Designing a minibinder against a Moritella STAS/SEC14 domain-containing protein

Target, a STAS/SEC14 domain-containing protein from Moritella: MITIINLSEANLFINLSKTITHSDYENVLEPVINDILKQHSQINVCVIFADDFSGLEFHALIDDAMMGIKYWQYWHKIALVSEPKWLHSIATAIEAINPITVETFSTILQAELWFNEEEYF

Starting binder: DEDDVEIDLDLEREDVGDDIIVNLELEVEDKKEKEREEFEVEVIFPKDVPKIIILMVIGLVAAYNRRKRKRLKKPEKKLKKAFEKAFKKFLKQ

Backbone model:
């Protein structure tokens, strides 16, 4: 189940619990992304993995990949918030392969602070 | 109903020590332009990462590489089928 915890400007906070379904992507996630894109050109997503998170249905896996590609130009920062240690290893693996900005955090507040950082180069 | 674009996606798994190496190959052929583009990447995961999460990451890798694939805009249906085939194969390993 995907639930929207908070949305502030282009900063989307979602909770993943139990098994994620096609309906979660079609009826929850994609509509809110489309609403954000009405006023923003980039999206920051914080994904919180609940203790009872058990995975994704096969169709939801396909939805994840297809949405990643469909909205590829809008993804900016992806924060993963979880207690399971293996999720932090995944973020490191992603960053080592691609210039996708993905970070792991212990708390939602840390992710929010990271989304709001200013970078001048 | 498909455009003149063919899409082949393949995922191969190799277990090496405490790691899983996943090789992603994506091939796009434009039959009208008679052009062919290939992308290959290896992604290394610890063995304790669930297969479902590995596939979620592979989706992100493919999404990043789409910016280099002018031909992927039209064939959403073929791309979806390519992911379905590759992900089903991977989950059976």

Every structure and every effect on binding described here was predicted by computer, not measured.

Design 1. The starting binder, the first template, received three mutations: I to L at position 53, E to D at position 76 and E to K at position 84. I53 had packed against target F53, W86 and I90, E76 had grazed target M66, and E84 had rested on target F58 and I62. The design ranked far worse. No reliable binding pose emerged, and the loss could not be assigned to one mutation.

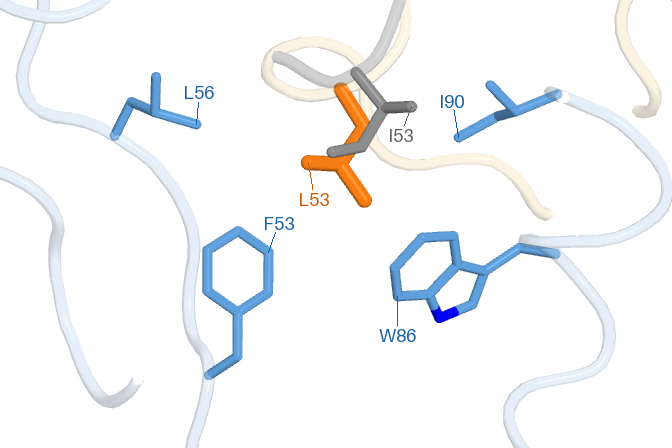
I to L at binder position 53 near target F53, W86 and I90, with the old side chain gray, the new one orange and target residues blue. Here and below, any dashes link polar atoms that lie close in one sampled model; the text counts only contacts that most of the models share.

Design 2. The only mutation was F to V at position 87, in the binder's second helix, where the ring had lain against target F58, L61, I62 and A65. This ranked far worse and gave no dependable pose. Valine is also hydrophobic but much smaller, so it probably left this nonpolar patch poorly covered.

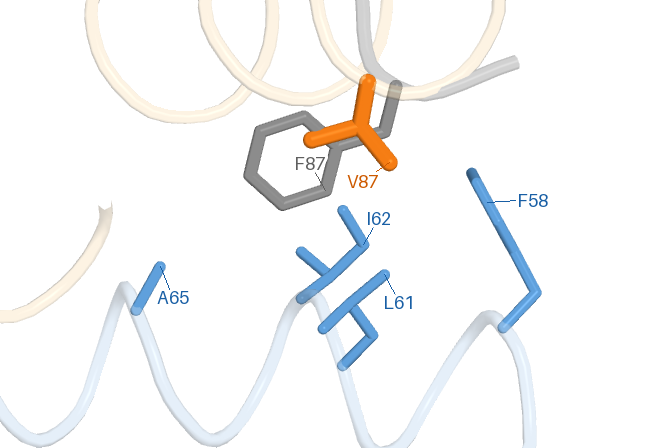
F to V at binder position 87, with target F58, L61, I62 and A65.

Design 3. The mutations were P to V at position 50, V to Y at position 57 and Y to W at position 64. P50, in a loop, had touched target W86. In the first helix, V57 had met target I90 and I94, and Y64 target N98, P99 and I100. The ranking was far worse, with the binder's placement uncertain. Losing the rigid proline or crowding the helix with larger rings could have been responsible.

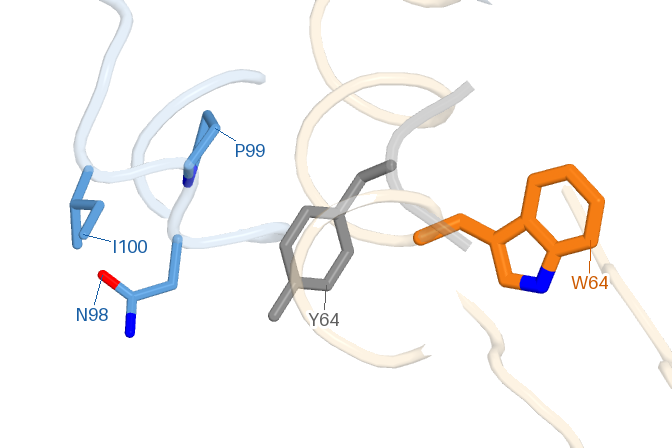
Y to W at binder position 64, with target N98, P99 and I100.

Design 4. I to L at position 53 was combined with F to I at position 83 and F to V at position 87. I53 had contacted target F53, W86 and I90, F83 target A65, M66 and I69, and F87 the target patch from F58 to A65. The combination ranked worse. L53 added target F49, I83 traded target I69 for I62, V87 no longer reached target A65, and binder L91 left target F58. Reduced packing along the second helix was a plausible cause, though the contacts did not explain why V87 fared less badly here than alone.

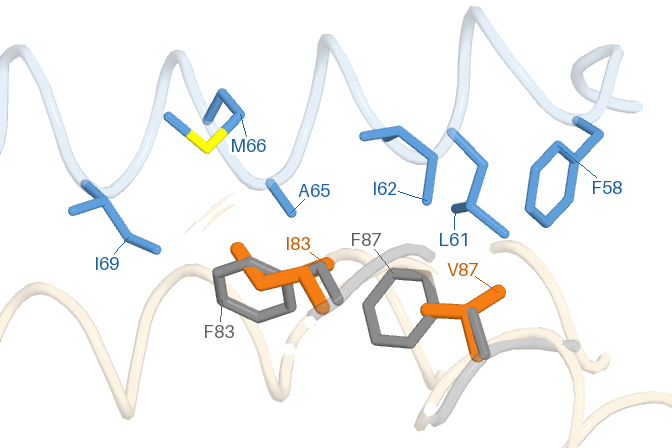
F to I at binder position 83 and F to V at position 87, with target F58, L61, I62, A65, M66 and I69.

Design 5. This design carried A to V at position 63, K to H at position 88 and L to I at position 91. A63 had sat against target G68 and I69, while K88 and L91 had both touched target F58. It ranked far worse, and no convincing complex formed. Valine and isoleucine branch close to the backbone and may have fitted these helical sites poorly, but no mutation was isolated.

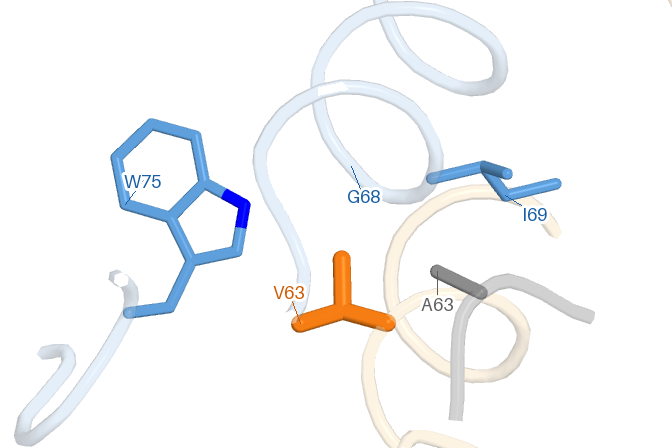
A to V at binder position 63, with target G68, I69 and W75.

Design 6. The mutations were L to M at position 55, R to H at position 67 and L to V at position 79. L55 had packed on target L61, R67 on target W72, and L79 on target M66 and I69. The result ranked far worse and lacked a trustworthy pose. The shorter side chains at 67 and 79 may have fallen short of their partners.

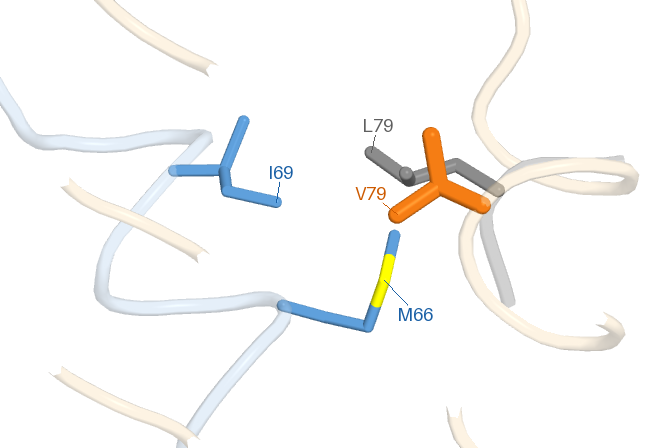
L to V at binder position 79, with target M66 and I69.

Design 7. A to Q at position 63 replaced the methyl group that had faced target G68 and I69. The design ranked far worse, without a settled pose. Glycine has no side chain and lets a neighboring helix come very close, so there was probably little room beyond alanine. That reading also fitted the valine in design 5.

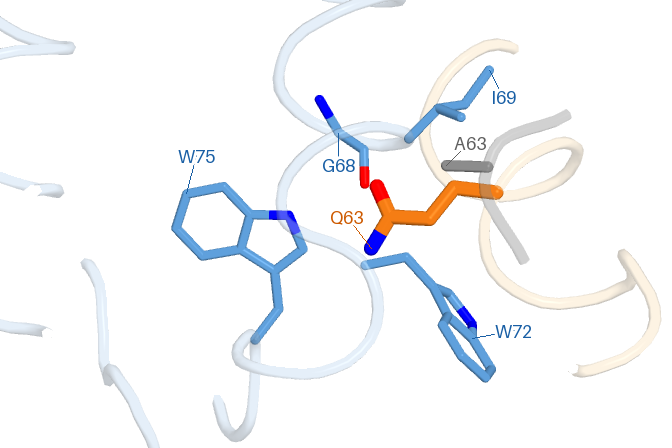
A to Q at binder position 63, with target G68, I69, W72 and W75.

Design 8. The mutation was I to D at position 52, early in the first helix, where isoleucine had packed against target G55, L56 and L61. This ranked far better and became the template. D52 hydrogen-bonded to the backbone of target L56 and still touched target L61, although binder R66 lost target I69. An exposed loop backbone offers NH groups that a carboxylate can pair with and isoleucine cannot, which likely helped fix the binder in place.

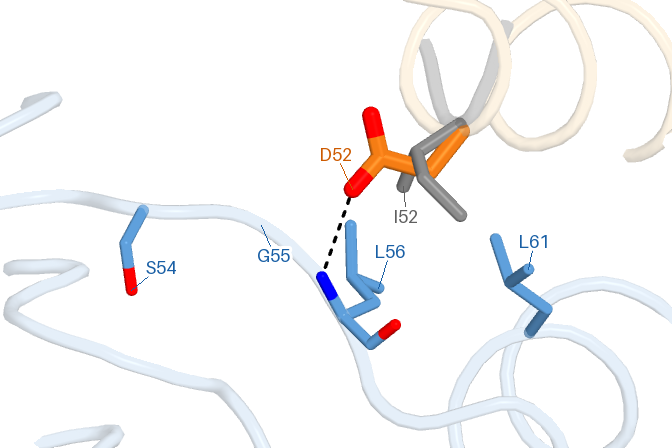
I to D at binder position 52, with target S54, G55, L56 and L61.

Design 9. On the D52 template, L to F at position 55 altered a residue that had packed on target L61. It ranked far worse. F55 still met L61, while binder I53 gained target F49 and binder M56 gained target L56. These contacts did not explain the drop, though the rigid ring may have sat awkwardly.

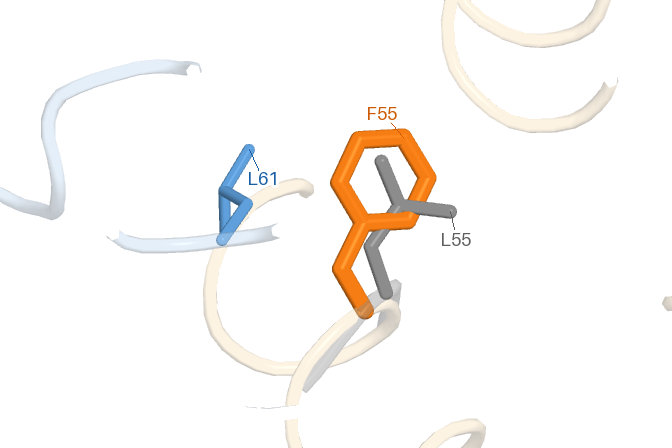
L to F at binder position 55, with target L61.

Design 10. The mutations were E to N at position 40, K to A at position 73 and E to K at position 84. E40 had made no lasting target contact, K73 had brushed target W72 and Q73, and E84 had lain on target F58 and I62. The ranking was about the same, and the template stayed. N40 and A73 had no steady partners, while K84 kept both contacts. Position 84 probably packed through its carbon chain, with charge mattering little.

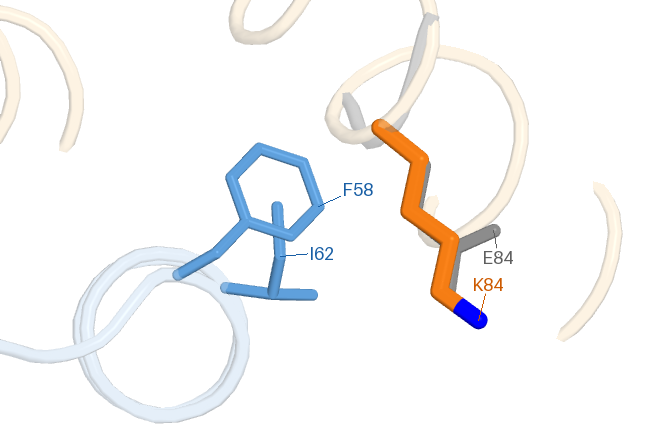
E to K at binder position 84, with target F58 and I62.

Design 11. L to M at position 60 came with E to K at position 76 and F to M at position 83. L60 had lightly touched target I78 and V102, E76 had grazed target M66, and F83 had covered target A65, M66 and I69. This design ranked worse. M60 packed on target V102, M83 lost target I69, and K76 lay near target K70. Repulsion between the lysines was a plausible but unisolated cause.

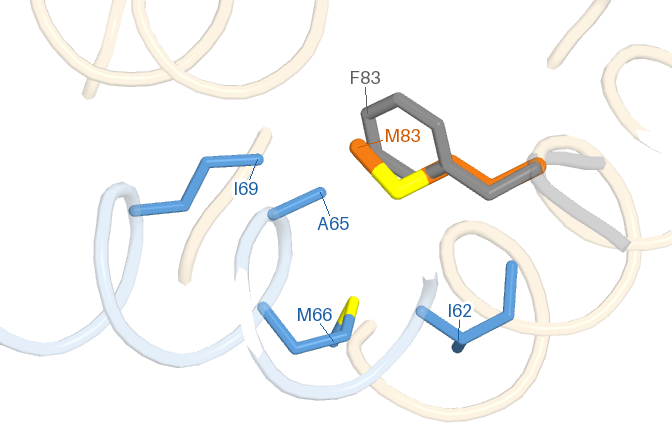
F to M at binder position 83, with target I62, A65, M66 and I69.

Design 12. K to R at position 88 changed a side chain that had leaned on target F58. The ranking hardly moved, and the mutation was not kept. R88 touched the same ring, and binder R67 packed on target W72. The two long, positive side chains appeared interchangeable here.

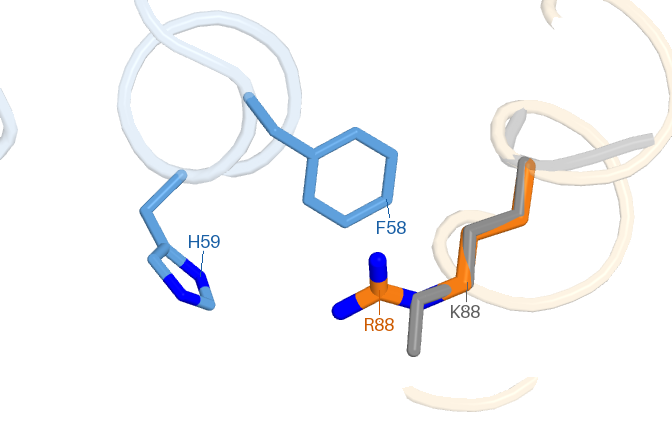
K to R at binder position 88, with target F58 and H59.

Design 13. The mutations were K to Y at position 73, E to Y at position 76 and E to Y at position 84. K73 had skimmed target W72 and Q73, E76 had skimmed target M66, and E84 had packed on target F58 and I62. The design ranked level with the template, which was retained. Y73 only brushed W72, Y76 packed on M66, and Y84 kept both partners. Binder M56 and R67 also gained target L56 and W72, respectively. These sites were probably exposed enough to accept rings without profiting from them.

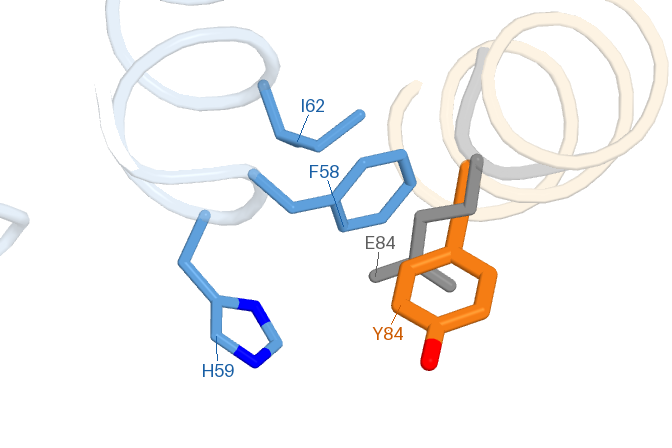
E to Y at binder position 84, with target F58, H59 and I62.

Design 14. This design joined L to M at position 60, R to E at position 66 and F to L at position 83. L60 had made slight contact with target I78 and V102, as had R66 with target W72, while F83 had packed on target A65, M66 and I69. It ranked better, and all three mutations entered the template. M60 packed on both I78 and V102, E66 lay against target I69 and W72, and L83 kept A65 and M66. Binder A62 took over target I69 from A63, and binder Y64 and R67 gained target I97 and W72, respectively. The first helix may have seated more snugly, but no mutation could be credited alone, and M60 had also appeared in design 11.

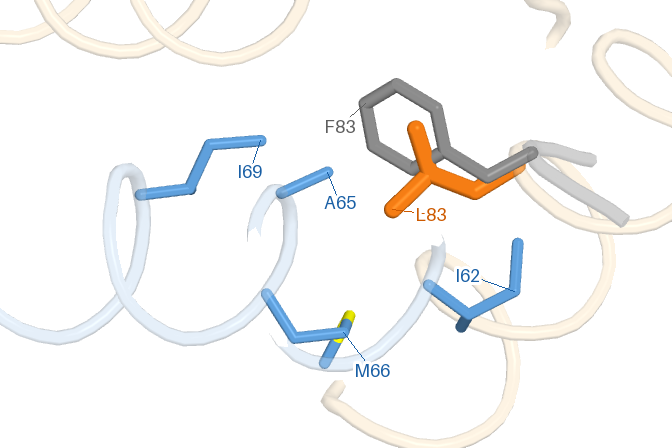
F to L at binder position 83, with target I62, A65, M66 and I69.

Design 15. The mutations were R to H at position 71, E to R at position 76 and F to R at position 87. R71 had rested on target W72, E76 had touched target M66 and formed a salt bridge with target K70, and F87 had covered target F58, L61, I62 and A65. This ranked far worse, with no credible pose. Likely liabilities were a charge on the hydrophobic patch and a positive residue facing K70.

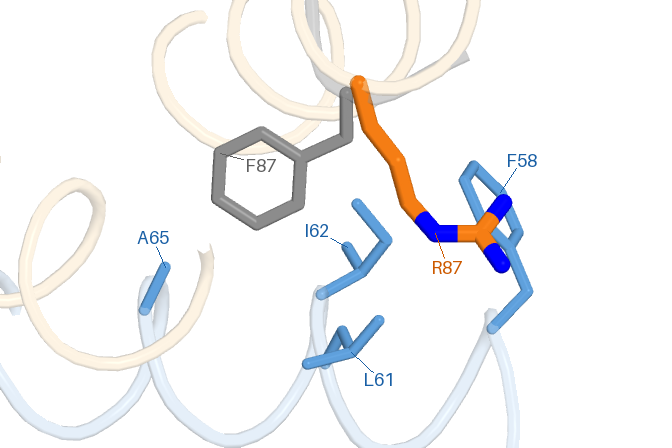
F to R at binder position 87, laid onto the earlier design's pose, with target F58, L61, I62 and A65.

Design 16. Y to K at position 64 replaced a ring that had packed on target I97. The design ranked worse. K64 only grazed target N98 and T101, and binder A62 and E66 both lost target I69, although binder V43 picked up target I97. The flexible lysine probably supported this end of the helix less well than tyrosine.

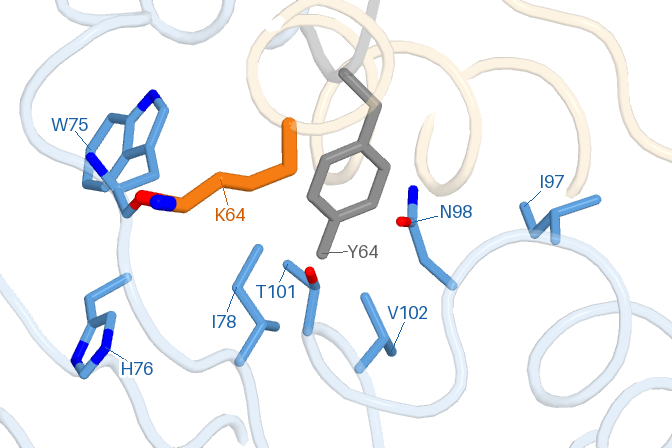
Y to K at binder position 64, with target I97, N98 and T101 among the surrounding residues.

The best overall was design 14, which ranked far better than the start and had a confidently predicted interface. It carried I to D at position 52, L to M at position 60, R to E at position 66 and F to L at position 83.

Final binder: DEDDVEIDLDLEREDVGDDIIVNLELEVEDKKEKEREEFEVEVIFPKDVPKDIILMVIGMVAAYNERKRKRLKKPEKKLKKALEKAFKKFLKQ

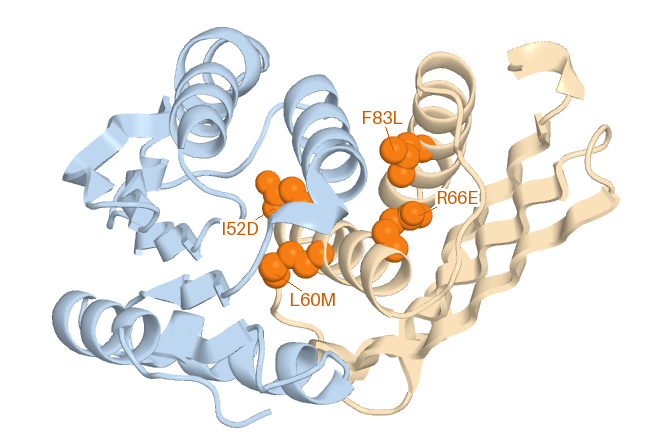
The final complex, with the target pale blue, the binder pale orange and side chains that differ from the start as orange spheres.

The predictions favored two binder helices covering a largely hydrophobic target surface, with a polar anchor at position 52. Aspartate there, bonded to the backbone of target L56, gave the only large gain. Single mutations also supported a large hydrophobe, F87, over target F58, L61, I62 and A65, a small A63 opposite target G68, leucine over phenylalanine at 55 beside target L61, and tyrosine over lysine at 64 beside target I97.

M60 on target I78 and V102, E66 on target I69 and W72, and L83 on target A65 and M66 were favored only as a set. Binder I53 on target F53 and W86, and L79 on target M66 and I69, supplied further nonpolar packing but were never varied alone. Positions 73, 84 and 88 tolerated the replacements tried on the D52 template. The predictions argued against shrinking position 87 or enlarging 55 or 63 and, less certainly, against a charge at 87 or a positive residue at 76, where glutamate paired with target K70.